# Shaping a nanobody against a DUF4258 protein

The target, a DUF4258 domain-containing protein from the Parcubacteria group, presents a chemically mixed site. A run of glutamates lies beside aromatic and aliphatic side chains, and an arginine and a glutamine add further polar groups. A binder has to cover the nonpolar surface without leaving its charged neighbours buried and unpaired.

Target sequence: MFFKYPQNDQRFIWTRHAIEKMKYYGLSEQKLRKLFYKHKREEEGIAPATIAIMNTVGSSKRPTEIWLMYQLTKDQKVKIITAWRYPGVSKKQEIPIPDDIMLTLQK

Starting nanobody (VHH): QVQLQESGGGLVQPGGSLRLSCAASGSTSSIIIEGWYRQPPGKQREWVATISWGGVKVYADSVKGRFAISRDNAKNTVYLQMNDLKPEDTAVYYCNAFLPDDLSWGQGTQVTVSS

All structures and outcomes here are computed, and none has been checked by experiment. Numbering is sequential along each chain, not by an antibody scheme, and residues belong to the binder unless marked as the target's. Each trial is compared with the parent sequence, the best design up to that point.

## CDR2, the acidic strand and the CDR3 contacts

Trial 1 makes the swap G54W in CDR2, where the glycine backbone hydrogen-bonds to target E42. The predicted effect is strongly negative. No reliable binding mode emerges, possibly because the loop needs glycine's small size or flexibility here.

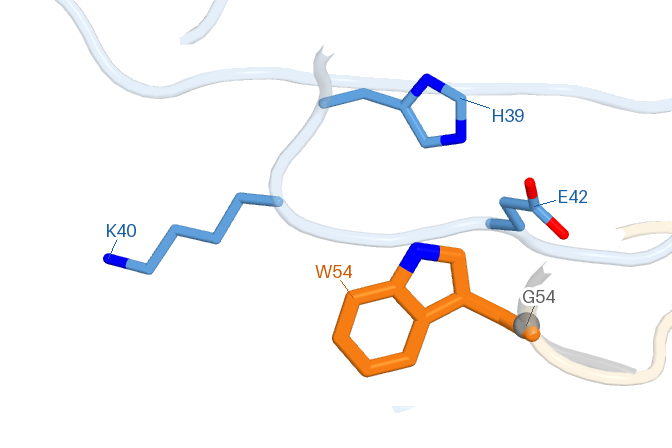
G54W beside target H39, K40 and E42, with the old residue gray, the new side chain orange and target residues blue. Dashes in these pictures mark polar contacts in a single prediction; the description keeps to bonds found in a majority of the models.

Trial 2 is S52A+G55L+L99N. In CDR2, S52 hydrogen-bonds to target E42 and G55 grazes it, while in CDR3 the L99 backbone bonds to target R11. The variant scores far below the parent sequence, and its placement is uncertain. Losing the serine hydroxyl is one plausible cause, though the three swaps cannot be separated.

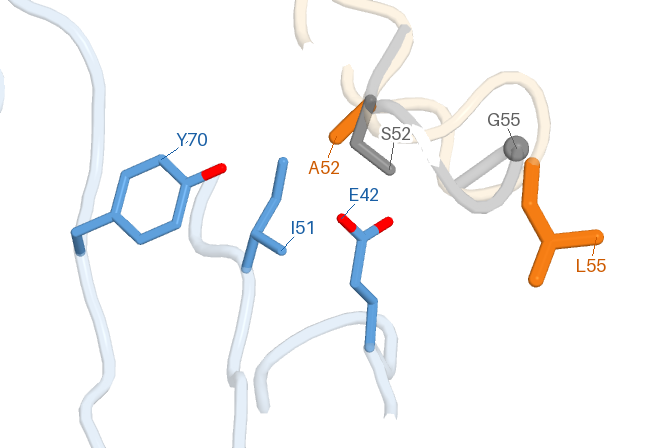
S52A and G55L, overlaid on the parent's pose, near target E42, I51 and Y70.

Trial 3 changes CDR3 with P100G+L103T. P100 rests against target Y37 and bonds through its backbone to target R11, and L103 lies against target Q76. The pair is predicted to be very damaging and yields no dependable complex. Glycine may loosen a loop that proline held in shape, or threonine may be too polar for its position.

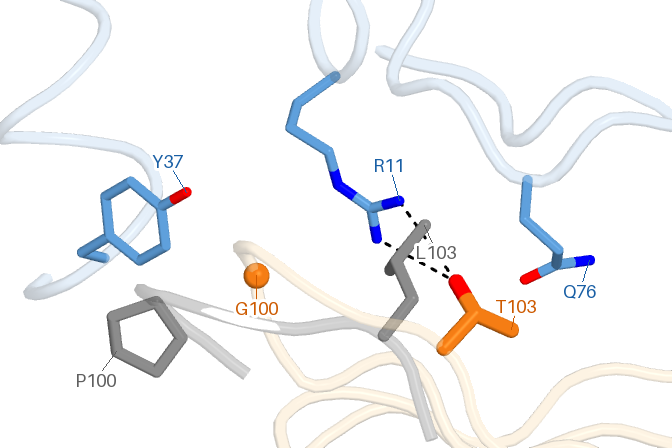
P100G+L103T with target R11, Y37 and Q76.

Trial 4, T50M+F98D, alters a CDR2 threonine touching target L72 and a CDR3 ring nestled among target R11, F36, Y37 and V78. It is predicted to weaken binding sharply, with no clear docking geometry. Burying a carboxylate in this largely nonpolar patch would probably be costly, although the methionine may also contribute.

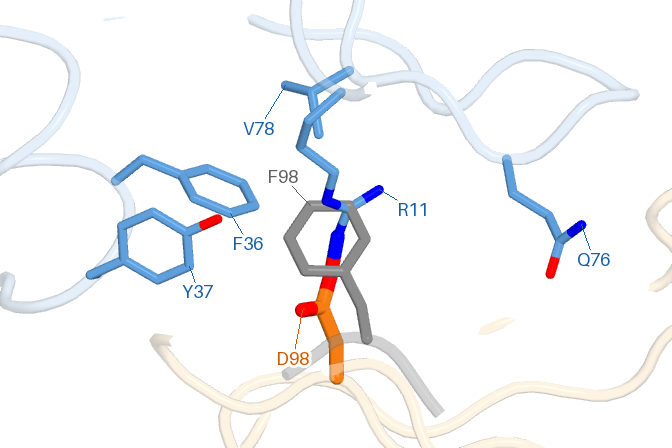
F98D among target R11, F36, Y37, Q76 and V78.

Trial 5 is S52K+V56H+D101Q. S52 bonds to target E42, V56 in CDR2 lies across target E42, E43, E44 and I51, and D101 in CDR3 brushes target R11. The predicted effect is heavily negative, and the contacts are unresolved. Lysine might seem a match for the glutamates, but lack of room could outweigh any attraction.

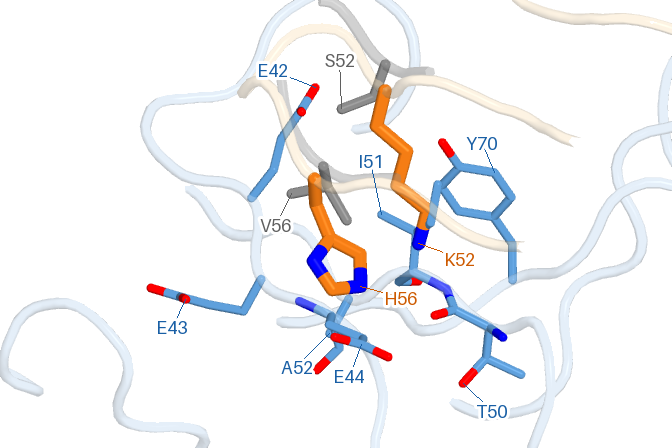
S52K and V56H, overlaid on the parent's pose, near target E42, E43, E44 and I51.

Trial 6, G54Y+V56E+F98Y, replaces the glycine bonded to target E42, the valine on the acidic strand and the ring beside target F36. It scores far below the parent sequence, without a trustworthy pose. Crowding at 54, charge repulsion at 56 and a buried hydroxyl at 98 are all possible reasons.

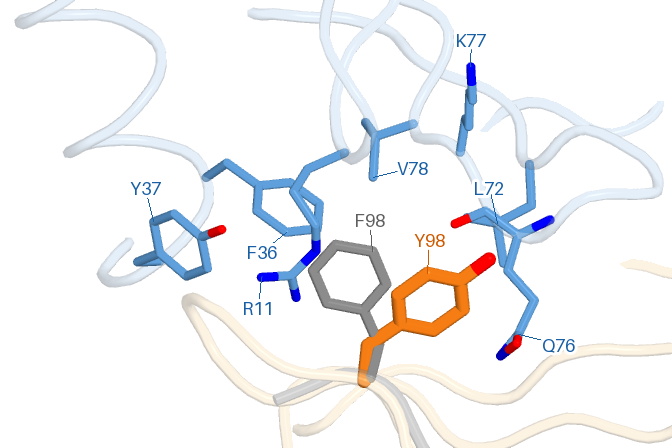
F98Y, overlaid on the parent's pose, among target R11, F36, Y37, L72 and V78.

Trial 7 combines V58W+L99E+D101Y. V58 in CDR2 contacts target A49 and I51, while target R11 bonds to the L99 backbone and lightly meets D101. The set is predicted to be severely damaging. The nanobody cannot be placed with confidence; tryptophan may be too large for the valine's space, but its effect is not isolated.

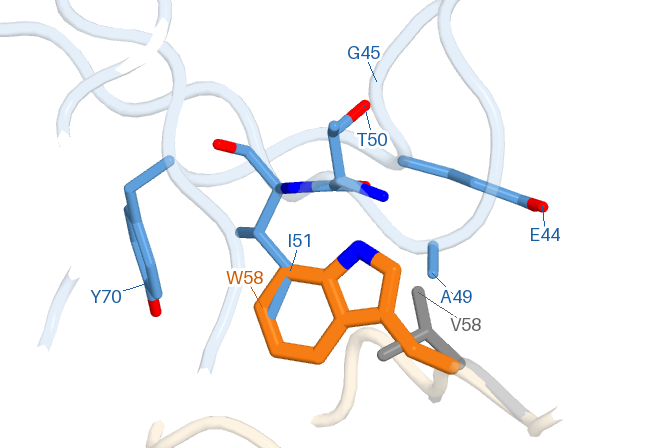
V58W, overlaid on the parent's pose, near target E44, A49, I51 and Y70.

## Around target R11 and E42

Trial 8 makes D102E in CDR3, where the aspartate's backbone hydrogen-bonds to target R11. The swap is predicted to be tolerated, scoring about level, and is not kept. Glutamate only skims that arginine, which suggests that this particular bond is dispensable.

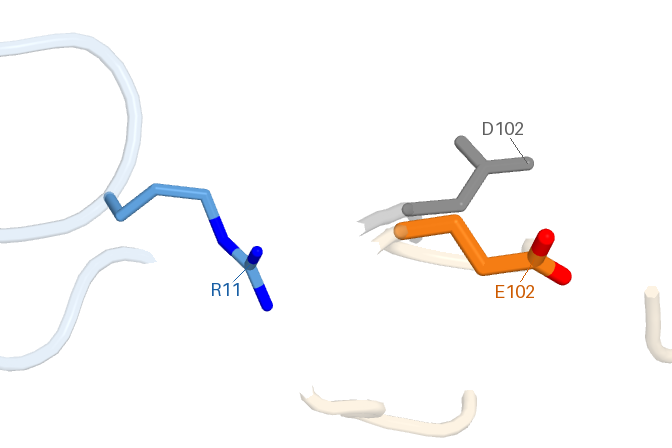
D102E beside target R11.

Trial 9, V56Y, changes only the valine lying over the target's three glutamates and I51. It is predicted to weaken binding greatly, and no convincing complex forms. Together with the histidine and glutamate variants, this suggests that the position suits a compact nonpolar group, which can rest on the carbon portions of those side chains.

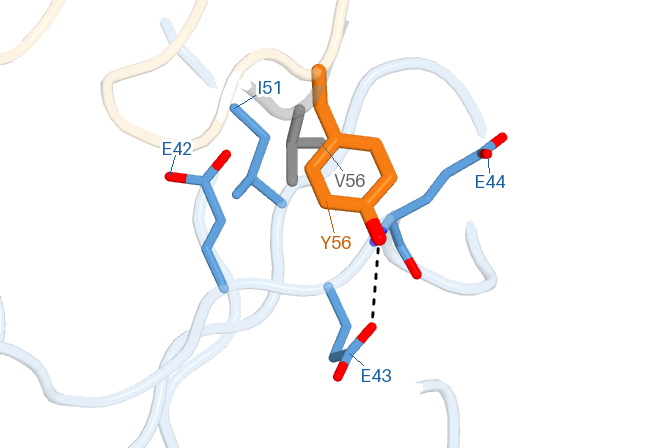
V56Y with target E42, E43, E44 and I51.

Trial 10 is S52R+L99I, at the serine bonded to target E42 and the leucine whose backbone bonds to target R11. The predicted effect is strongly negative, leaving the pose undefined. Every replacement of S52 has fared poorly, consistent with a need for a small hydrogen-bond donor, though each came with other swaps.

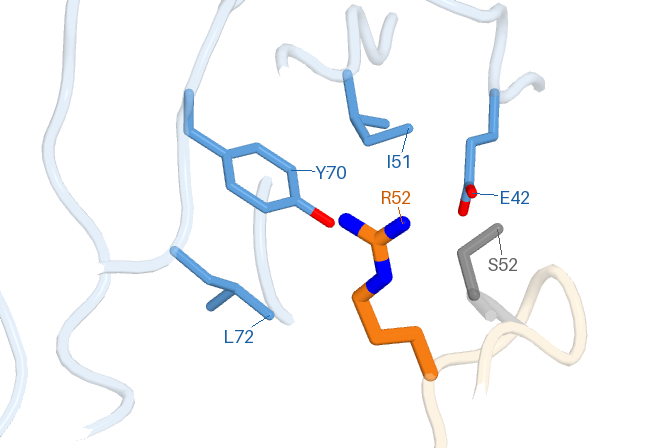
S52R near target E42, I51, Y70 and L72.

Trial 11 makes D101L, at an aspartate in marginal contact with target R11. The predicted effect is neutral, so the parent sequence stays. Leucine makes equally little contact, and the negative charge here appears to add little.

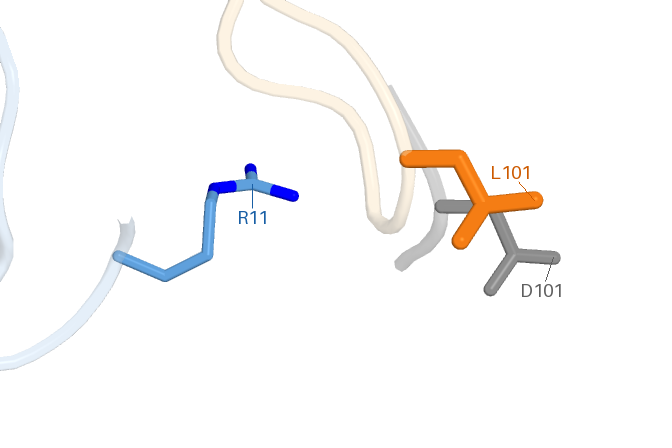
D101L beside target R11.

Trial 12 is G54K+D101G+D102W. The backbones of G54 and D102 bond to target E42 and R11 respectively, and D101 grazes the arginine. The variant scores far below the parent sequence, with no reliable contacts to inspect. Trial 1 makes the loss of G54 a reasonable suspect, but the CDR3 swaps could matter too.

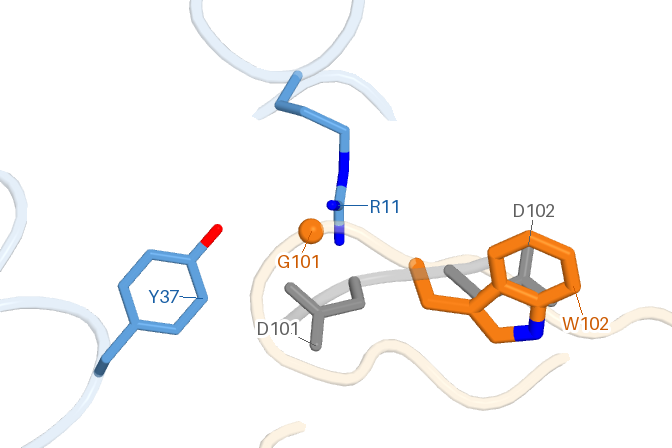
D101G and D102W, overlaid on the parent's pose, near target R11 and Y37.

## CDR1, CDR3 and the aromatic patch

Trial 13 is I33L+P100R+L103V. I33 in CDR1 touches target F36, Y70 and L72, P100 meets target R11 and Y37, and L103 lies against target Q76. The combination is predicted to be advantageous and becomes the parent sequence.

L33 now contacts only target L72, and V103 stays against target Q76. R100 keeps proline's contacts and adds a hydrogen bond to the backbone of target Y37. The binder's own framework Y37 gains a hydrogen bond to target Q76, while N96 in CDR3 loses its packing against that glutamine. The added polar bonds may explain the gain, but no single swap can be credited.

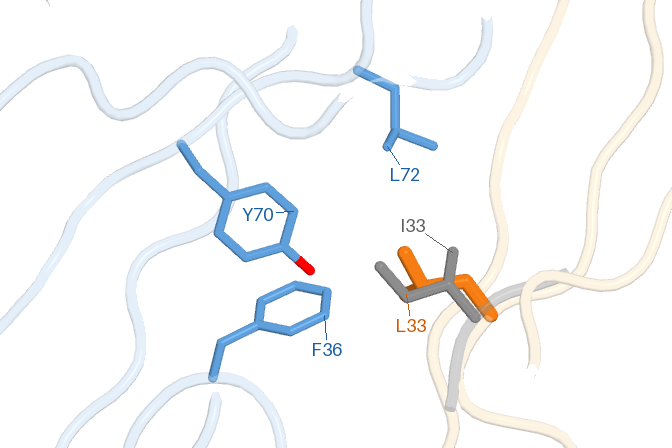
I33L with target F36, Y70 and L72.

Trial 14, L33F+G54H+L99Y, changes the leucine on target L72 and two residues whose backbones bond to target E42 and R11. It is predicted to be highly damaging and gives no settled binding mode. This fits the other replacements of G54, although either of the other new rings could also interfere.

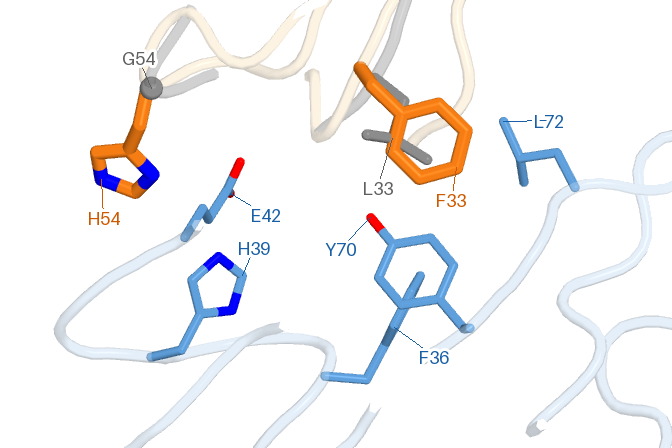
L33F and G54H near target F36, H39, E42, Y70 and L72.

Trial 15 is L33F+R100P, replacing the leucine on target L72 and the arginine bonded to target R11 and Y37. It scores far below the parent sequence. F33 reaches target F36 and L72, the P100 backbone bonds to target R11 and Y37, and D102 regains a backbone bond to target R11. However, binder Y37 and N96 lose their hydrogen bonds to target Q76, and framework Q44 loses one to target K74. Since the starting design accommodated proline, the larger ring may be shifting the nanobody, though this trial does not isolate it.

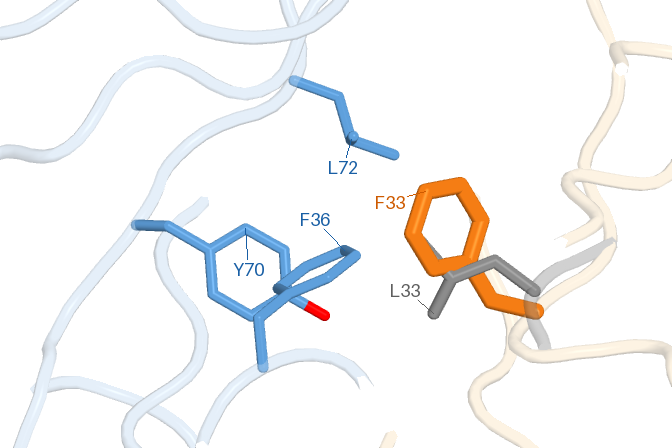
L33F with target F36, Y70 and L72.

## Positions facing target E42 and the helix

Trial 16 is W53S+D102G. In the parent sequence, W53 in CDR2 has only glancing contact with target E42, as does D102 with target R11. The pair is predicted to strengthen binding, and both swaps are kept. S53 hydrogen-bonds to target E42, while G102 remains peripheral. The benefit could come from that bond, from removing a bulky ring or from a freer CDR3 backbone.

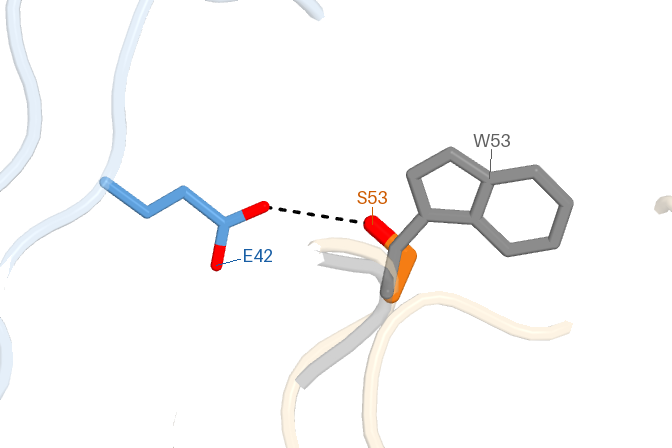
W53S beside target E42.

Trial 17 makes I32L in CDR1, where isoleucine sits against the target's helical F36 and Y37. It scores above the parent sequence and is carried forward. Leucine touches the same pair, while packing is lost between binder Y37 and target Q76 and between V58 and target A49. These contacts do not explain the gain; leucine's different branching may simply fit the rings better.

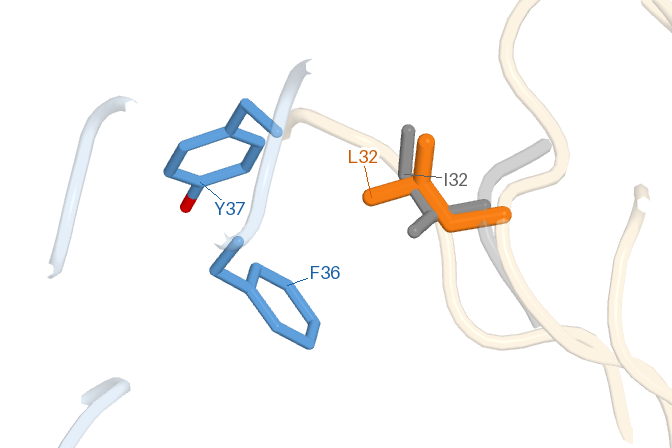
I32L against target F36 and Y37.

Trial 18, S53R, replaces the serine newly bonded to target E42. It scores about the same as the parent sequence and is not adopted. Arginine hardly reaches the glutamate, so the serine's bond seems inessential. Trial 16 may therefore owe more to removing tryptophan or to D102G.

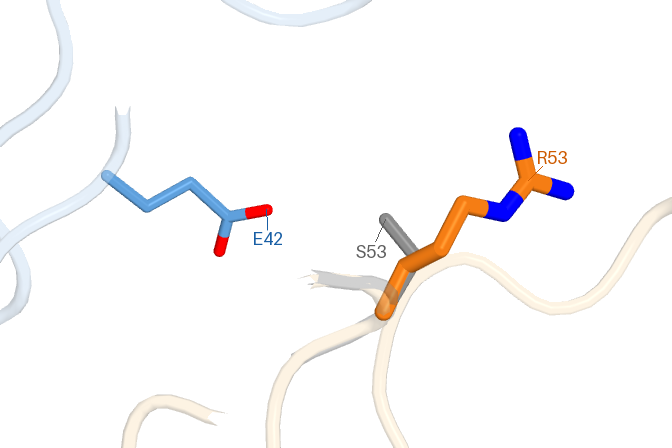
S53R beside target E42.

## The whole interface

The best design comes from trial 17, carries I32L+I33L+W53S+P100R+D102G+L103V, and scores far above the start with a confidently predicted interface.

Final sequence: QVQLQESGGGLVQPGGSLRLSCAASGSTSSILLEGWYRQPPGKQREWVATISSGGVKVYADSVKGRFAISRDNAKNTVYLQMNDLKPEDTAVYYCNAFLRDGVSWGQGTQVTVSS

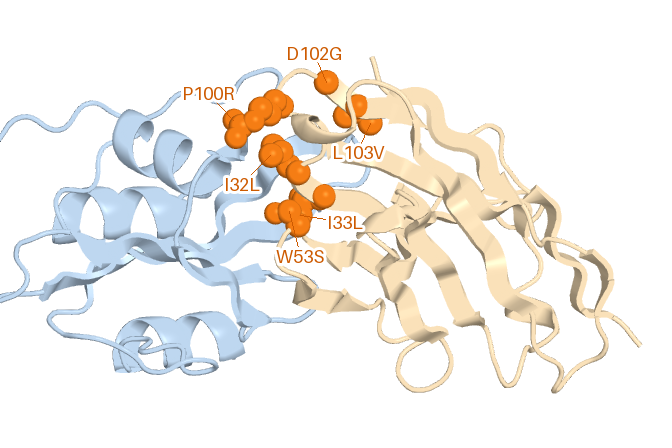
The final complex, with the target pale blue, the binder pale orange and side chains that differ from the start as orange spheres.

Along the acidic strand, the predictions favor small residues: S52 and G54 to hydrogen-bond to target E42, and compact V56 and V58 to cover target I51. On the nonpolar patch they favor leucine at 32, with leucine at 33 and phenylalanine at 98 supported only by combined swaps. Target R11 is held by the backbone at 99 and 100, while target Q76 takes hydrogen bonds from binder Y37 and N96 and packing from V103 and W105.

Positions 53, 101 and 102 allow some variety, and matching the target's charge there brings no evident predicted benefit. The clearest things to avoid are large aromatic side chains at 54 and 56. With less certainty, the predictions also disfavor long basic residues at 52, a charge at 98, extra bulk at 33 or 58, and changes that break the hydrogen bonds to target Q76.